The target was [Ribosomal protein bS18]-alanine N-acetyltransferase from Comamonas.

Target sequence: MLNCQAPAQLLPMAAQWLPAVAAVDAAAQAHPWTQRQFADALTSGYHGAMLVRHGEVLGFFVAMQAVDEVHLLALSVAPQHQGLGHGRCLLHALHEWARQVAAHTLWLEVRSSNARARSLYEGAGFVAVGQRKDYYPVSPGVREAAVLMCKDLCKDLAGGTP

Starting minibinder sequence: SISPDQLILNMANELLGGKSKKSEELAKLMKDKLIELAKKYEGLSDKEFRKKMEEELFDFFMGNKEYSDKVPEFNMKRFIKQLVKLVR

Computed backbone of the complex, before any changes:
Amino acid sequence: MLNCQAPAQLLPMAAQWLPAVAAVDAAAQAHPWTQRQFADALTSGYHGAMLVRHGEVLGFFVAMQAVDEVHLLALSVAPQHQGLGHGRCLLHALHEWARQVAAHTLWLEVRSSNARARSLYEGAGFVAVGQRKDYYPVSPGVREAAVLMCKDLCKDLAGGTP
Amino acid sequence: SISPDQLILNMANELLGGKSKKSEELAKLMKDKLIELAKKYEGLSDKEFRKKMEEELFDFFMGNKEYSDKVPEFNMKRFIKQLVKLVR
């Protein structure tokens, strides 16, 4: 008999989870959001979602809707759970939510040096379309570029997916 | 559901790289200018309304060095299109 652990559940991000969310971000990112920033995002009506298993946050995203666009603002997977498809699962959940709110386009910005994230986004159908110089802090007085990426959801709805 | 005021504030926050006093000032200016111009062009067809609104909002914000020095033109254009959709 196959005994499988309960699959990870996709749950809405809520205030009681924010210490765990911030801890995942701090472990996964060189420049993490603070818990206050996550709280401000929820108060501002941003959409947050988490993958949870046995009370552990495996990963999360936070996204903002702007009329018919969705902007992915933060996405992290706990380092001990990386390389297992959770990032792609979170992006699928983002895509489904963006369709539910009738968005036409997904947008994100990612550090130019973050090859792992850029590869993840490219594999999910995002395309680089520009960059913002000196956008992300690196250290005091030093900044790096952001790569601007987008994904067209209307093309997917029209059956353009191979 | 997010209110239009909150949507405008969220866009201003993202244009300026985060929540700040300056992004709140930008959101107020965006709202005020959006309302002013929507009244000015209320008699146009939807196509001409969007064209005039987008052009004039872009010129207004990117003609101000406080914003043009910090905000890429592409990002401002993108969010202006979203702003105009709030009123028509």

All structures, and all gains and losses in binding, were computed rather than measured.

## Mutant 1: N10S+N75E+K85V

The predicted binding outcome for N10S+N75E+K85V was a large loss against the starting design, which served as the first template. Binder N10, in helix 1, had hydrogen-bonded to the backbone of target S44 and rested against target Y46 and M64. In helix 5, N75 had grazed target E109, while K85 had touched target V67 and formed a salt bridge with D68. The mutant could not be placed reliably. A shorter side chain at 10, an acid near E109 and the missing positive charge could each have contributed.

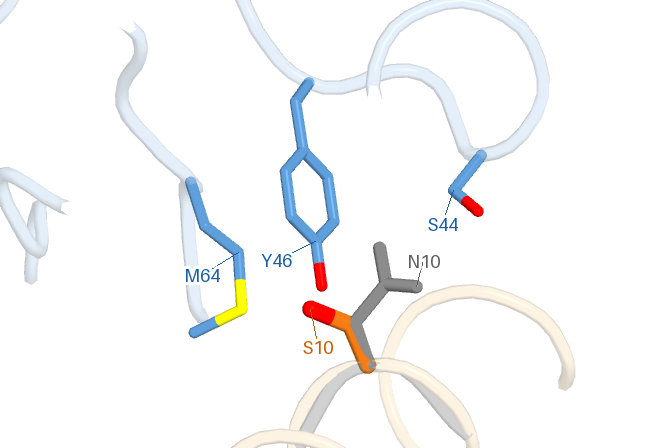
N10S overlaid on the template's pose near target S44, Y46 and M64, with the old side chain gray, the new one orange and target residues blue. The close-ups each come from a single predicted structure, whose polar contacts are dashed; only those that persist from model to model count as bonds in the text.

## Mutant 2: N10D+P72D

With N10D+P72D, modelled binding became far worse, and no dependable pose emerged. Aspartate resembles asparagine in shape but lacks its hydrogen-bond donor, which the bond to the target S44 backbone may have required. P72D also removed a rigid loop residue that had leaned on target R132, so the cause remained ambiguous.

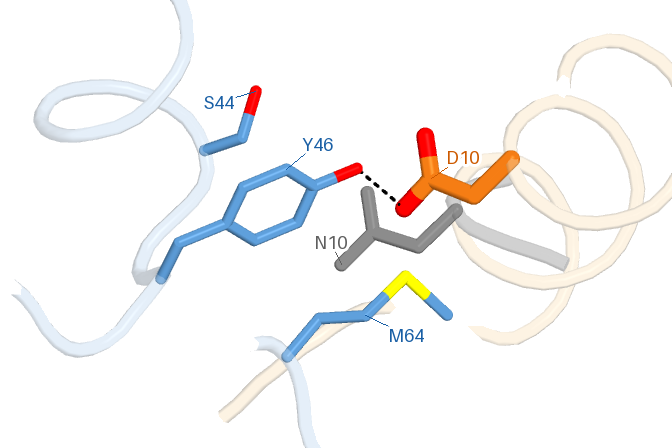
N10D beside target S44, Y46 and M64.

## Mutant 3: P72I+Q82Y

Per the model, binding after P72I+Q82Y moved sharply downward from the template. Binder Q82, in helix 5, had lain across target A66, V67 and E69 and hydrogen-bonded to the backbone and side chain of D68. The mutant's placement was uncertain. A bulky tyrosine may have been unable to reproduce those bonds, or the loop facing target R132 may have suffered without its proline.

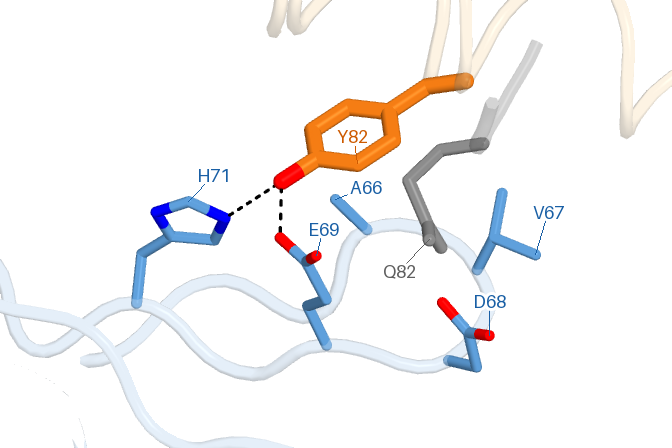
Q82Y with target A66, V67, D68, E69 and H71.

## Mutant 4: N13L

For N13L alone, the computed result was a heavy loss. This helix 1 asparagine had only brushed target Y46, yet the leucine version had no credible binding pose. So slight a contact did not explain the effect.

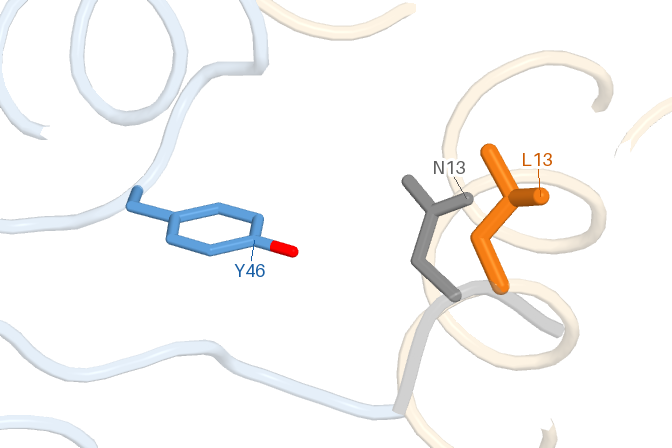
N13L overlaid on the template's pose, next to target Y46.

## Mutant 5: F79L+Q82N

When F79L+Q82N was introduced into helix 5, predicted binding got worse. Binder F79 had packed against target M64 and H71, whereas leucine found no lasting contact. N82 hydrogen-bonded to target E69 but gave up glutamine's bonds to D68 and its packing on A66 and V67. Both replacements shortened a side chain, suggesting that this helix needed reach to engage the target.

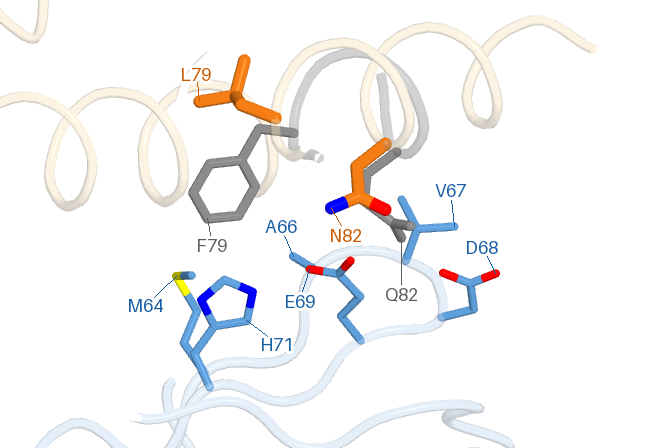
Q82N and F79L facing target M64, A66, V67, D68, E69 and H71.

## Mutant 6: N75Y+Q82R

In the model, N75Y+Q82R moved binding upward, and this mutant became the template. Where binder N75 had scarcely reached target E109, the larger Y75 packed against target L148. R82 traded the hydrogen bonds to target D68 for a salt bridge with E69, while still lying against V67 and E69. A long cation plausibly suited this acidic patch, as an aromatic ring suited the leucine, although neither replacement was tested alone.

Elsewhere, the backbones of binder E14, L15 and K70 gained hydrogen bonds to target R132, while E14 lost its contacts with target Y46, M64 and L73.

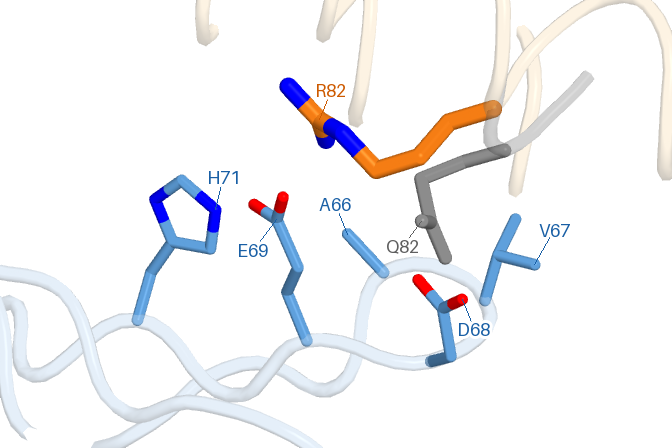
Q82R alongside target A66, V67, D68, E69 and H71.

## Mutant 7: L16F

Against the new template, the expected outcome for L16F was a large loss in binding. Binder L16, in helix 1, had made only glancing contact with target R132, and the mutant could not be positioned with confidence. The larger ring may have disturbed the binder's own packing, but the contacts gave no clear reason.

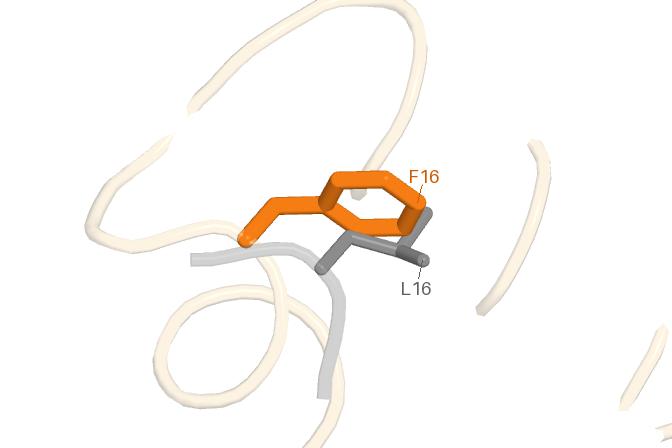
L16F, with no target residue near enough to be drawn.

## Mutant 8: K70E

With K70E, predicted binding got better, and the replacement was carried into the template. Lysine and glutamate at this helix 4 position both hydrogen-bonded to target R132 through the binder backbone. The charge reversal may have made the surroundings of that arginine more favorable.

The interface also shifted. Binder M11 gained packing on target A66, and E14 recovered its contacts with target Y46 and M64. In exchange, binder E14 and V71 lost their respective backbone bond and packing with target R132, and P72 left target L148.

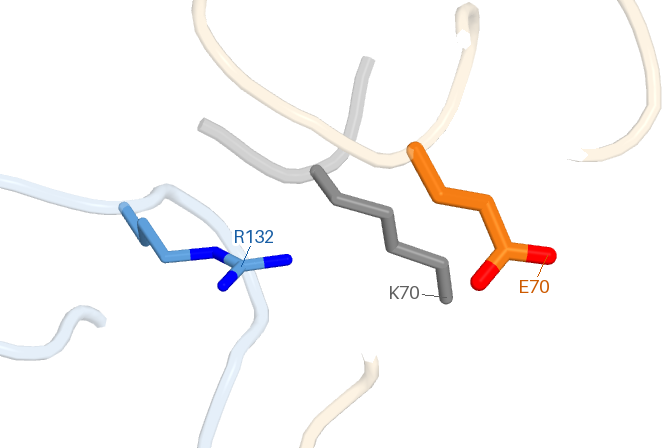
K70E near target R132.

## Mutant 9: I35E+R50K

Computed binding after I35E+R50K fell far below that of the template. Neither position, in helices 2 and 3 respectively, had a stable target contact before or after, so the interface offered no explanation. Placing a charge where a hydrophobic isoleucine had been may have destabilized the binder's fold.

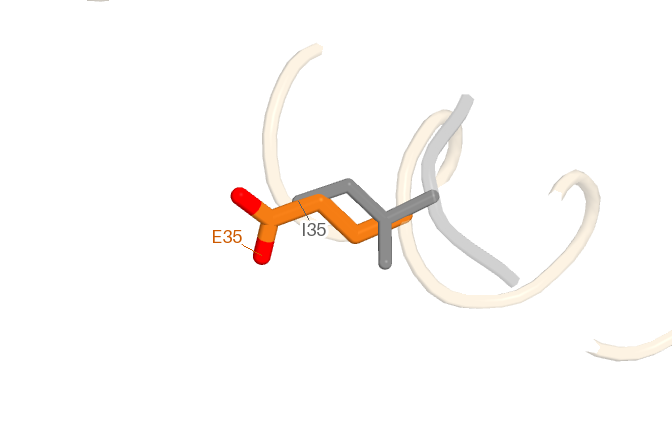
I35E, with no target residue within drawing distance.

## Mutant 10: I2L+S45P+V71I

The modelled outcome for the loop replacements I2L+S45P+V71I was a severe loss. Binder L2 rested on target G45 just as isoleucine had, binder position 45 still had no persistent contact, and I71 lost valine's faint touch on target R132. Binder F79 even gained packing on target H71. These small differences did not account for the decline, though altered loop geometry, perhaps from the proline, was a possibility.

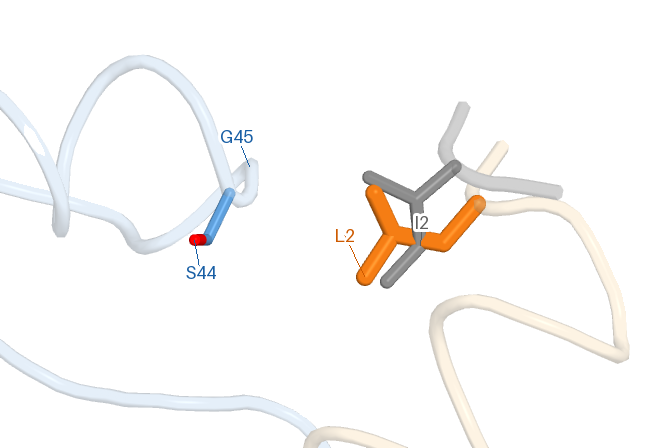
I2L next to target S44 and G45.

## Mutant 11: E14M+L15D+K85I

When it came to E14M+L15D+K85I, predicted binding got much worse, with no trustworthy pose. Binder E14 had hydrogen-bonded to target Y46 and packed on M64 and L73, the L15 backbone had bonded to target R132, and K85 had paired with target D68. Methionine and isoleucine could not supply those polar side-chain interactions, and aspartate put a charge in place of a helix-favoring leucine. Any of these changes could have mattered.

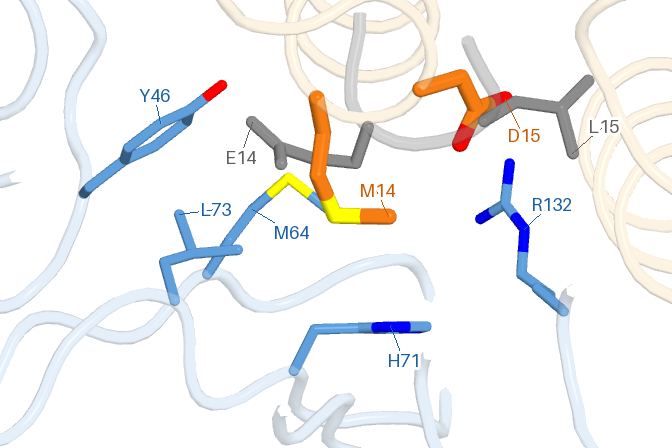
E14M and L15D with target Y46, M64, H71, L73 and R132.

## Mutant 12: E14M

According to the model, E14M by itself moved binding downward, though less steeply than the preceding combination. Methionine kept contact with target M64 and reached H71, but lost L73 and the hydrogen bond to Y46. Hydrophobic packing apparently did not make up for the polar bond. The comparison also implied that L15D, K85I or both had added to the earlier loss.

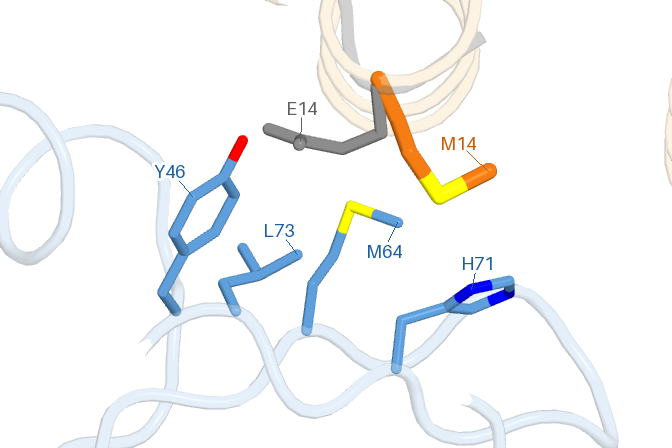
E14M among target Y46, M64, H71 and L73.

## Mutant 13: N10M+E14I

For N10M+E14I, the computed outcome was a large loss. M10 retained packing on target Y46 and M64 but lacked the bond to the S44 backbone. I14 lost the bond to target Y46, packed on M64, H71 and L73, and bonded through its backbone to R132 and Y135. The binder's G17 backbone also reached target Y135 and Y75 packed on target E109, while L86 left target V67. The new contacts seemingly did not compensate for removing the polar side chains from helix 1.

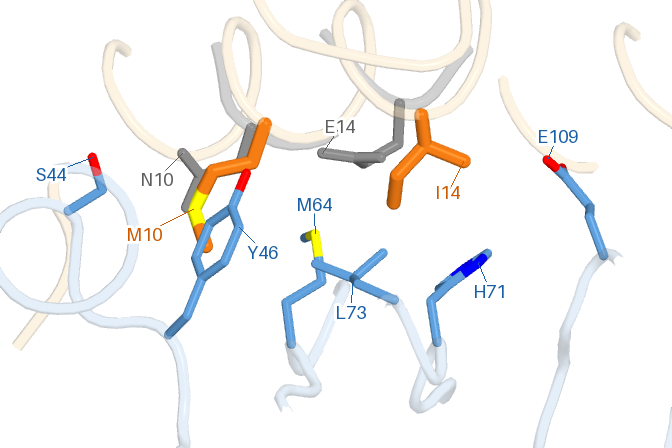
E14I and N10M facing target S44, Y46, M64, H71, L73 and E109.

## Mutant 14: E14H+G18R+F61A

With E14H+G18R+F61A, modelled binding improved, and all three replacements entered the template. H14 packed against target M64 and H71 and hydrogen-bonded to E109, in place of glutamate's bond to Y46. Binder R78 meanwhile lost a hydrogen bond to target H71. Histidine combines a flat ring with polar nitrogens, a plausible match for this mixed surface. Binder positions 18, in a loop, and 61, in helix 3, had no sustained target contact in either form, but could have acted through the fold, so H14 could not be given sole credit.

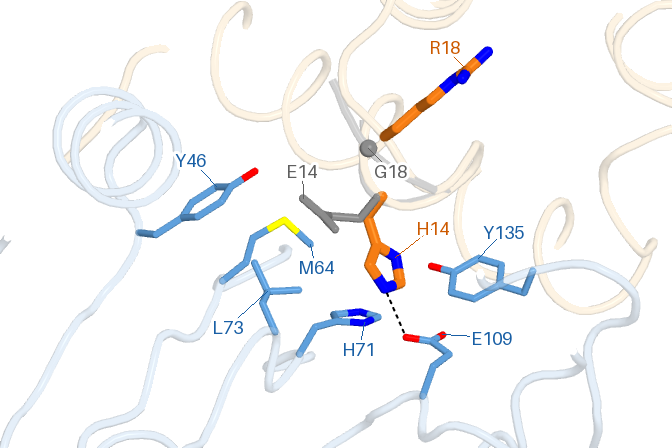
E14H and G18R with target Y46, M64, H71, L73, E109 and Y135.

## Mutant 15: L15K

Predicted binding after L15K dropped steeply relative to the updated template. The backbone of this helix 1 residue still hydrogen-bonded to target R132, so no lost contact explained the result. Lysine may have been repelled by the arginine, or leucine may have been needed to support the fold, which would also fit the loss in the mutant containing L15D.

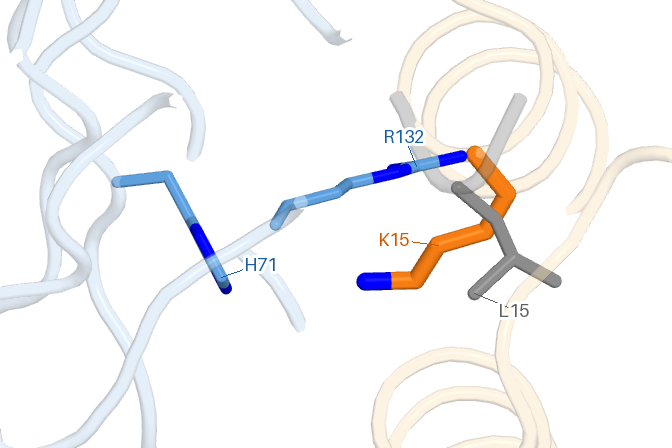
L15K beside target H71 and R132.

## Mutant 16: N10Y+Y75H

The expected binding outcome for N10Y+Y75H was a major loss. Y10 kept contact with target M64 and both packed on and hydrogen-bonded to H71, but abandoned S44 and Y46. Binder Y75 had hydrogen-bonded to target E109 and packed against E109, R132 and L148, whereas the smaller histidine merely skimmed L148.

Along helix 1, Q6, M11 and H14 lost packing on target S44, A66 and M64 respectively, while L7 gained A66 and the H14 backbone gained R132. The bulky tyrosine may thus have displaced the helix.

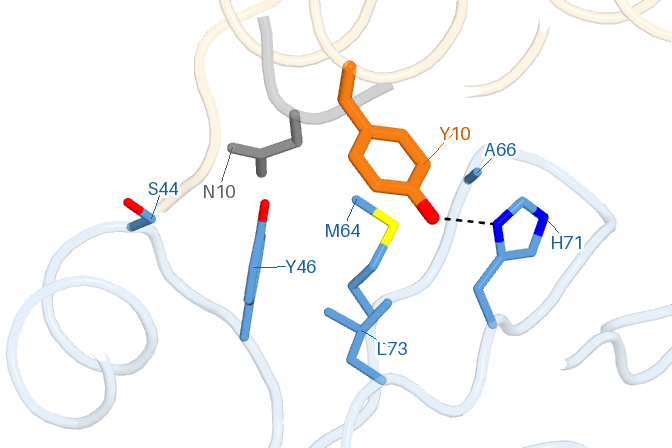
N10Y among target S44, Y46, M64, A66, H71 and L73.

## Mutant 17: I2Q+H14K+Y75M

With I2Q+H14K+Y75M, computed binding got worse. Q2 preserved the contact with target G45, and K14 packed on target M64, H71 and L73 while forming a salt bridge with E109. M75, however, retained only target R132, and binder F74 lost its packing on target W107. The thinner contact along helix 5 was a plausible cause, although no replacement was isolated.

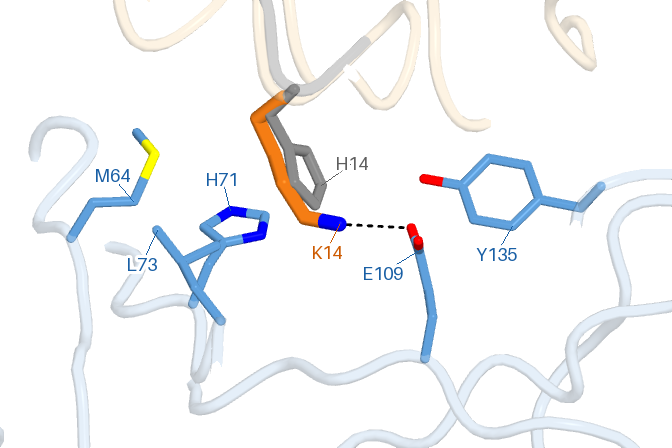
H14K with target M64, H71, L73, E109 and Y135.

## The resulting design and the target's preferences

The best design was mutant 14, which carried E14H+G18R+F61A+K70E+N75Y+Q82R relative to the start and was predicted to bind far better.

Final sequence: SISPDQLILNMANHLLGRKSKKSEELAKLMKDKLIELAKKYEGLSDKEFRKKMEEELFDFAMGNKEYSDEVPEFYMKRFIKRLVKLVR

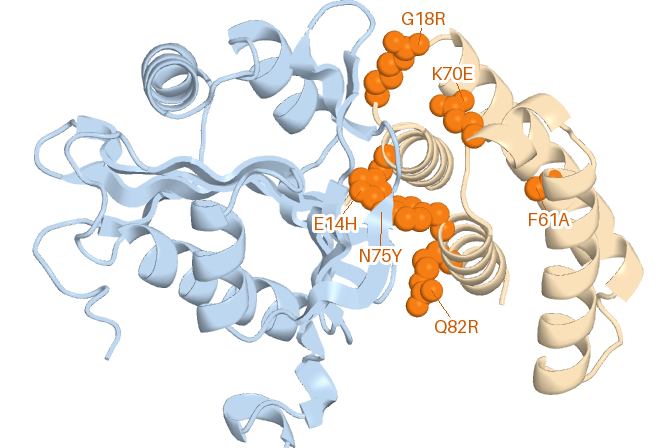
The whole final complex, with the target pale blue, the binder pale orange and side chains that differ from the start as orange spheres.

The predictions favored an interface carried by binder helices 1 and 5. In helix 1, they favored a small amide at position 10, bonded to the target S44 backbone, although alternatives were only tried in combination. At 14, they favored a side chain able both to pack on target M64 and to hydrogen-bond, with histidine in the best design.

In helix 5, the favored arrangement set aromatic F74 and Y75 against target W107, E109, R132 and L148. The long, positive R78, R82 and K85 met the acidic patch of target D68 and E69, with L86 covering V67. Near target R132, glutamate was preferred to lysine at binder position 70.

The predictions argued against purely hydrophobic side chains at binder positions 10, 13, 14 and 85, a charge at 15, an aromatic ring at 16, and giving up P72, Y75 or the reach of positions 79 and 82. Of these cautions, only those at 13 to 16 rested on single replacements. Positions with little or no target contact also called for care, since changes there produced large predicted losses.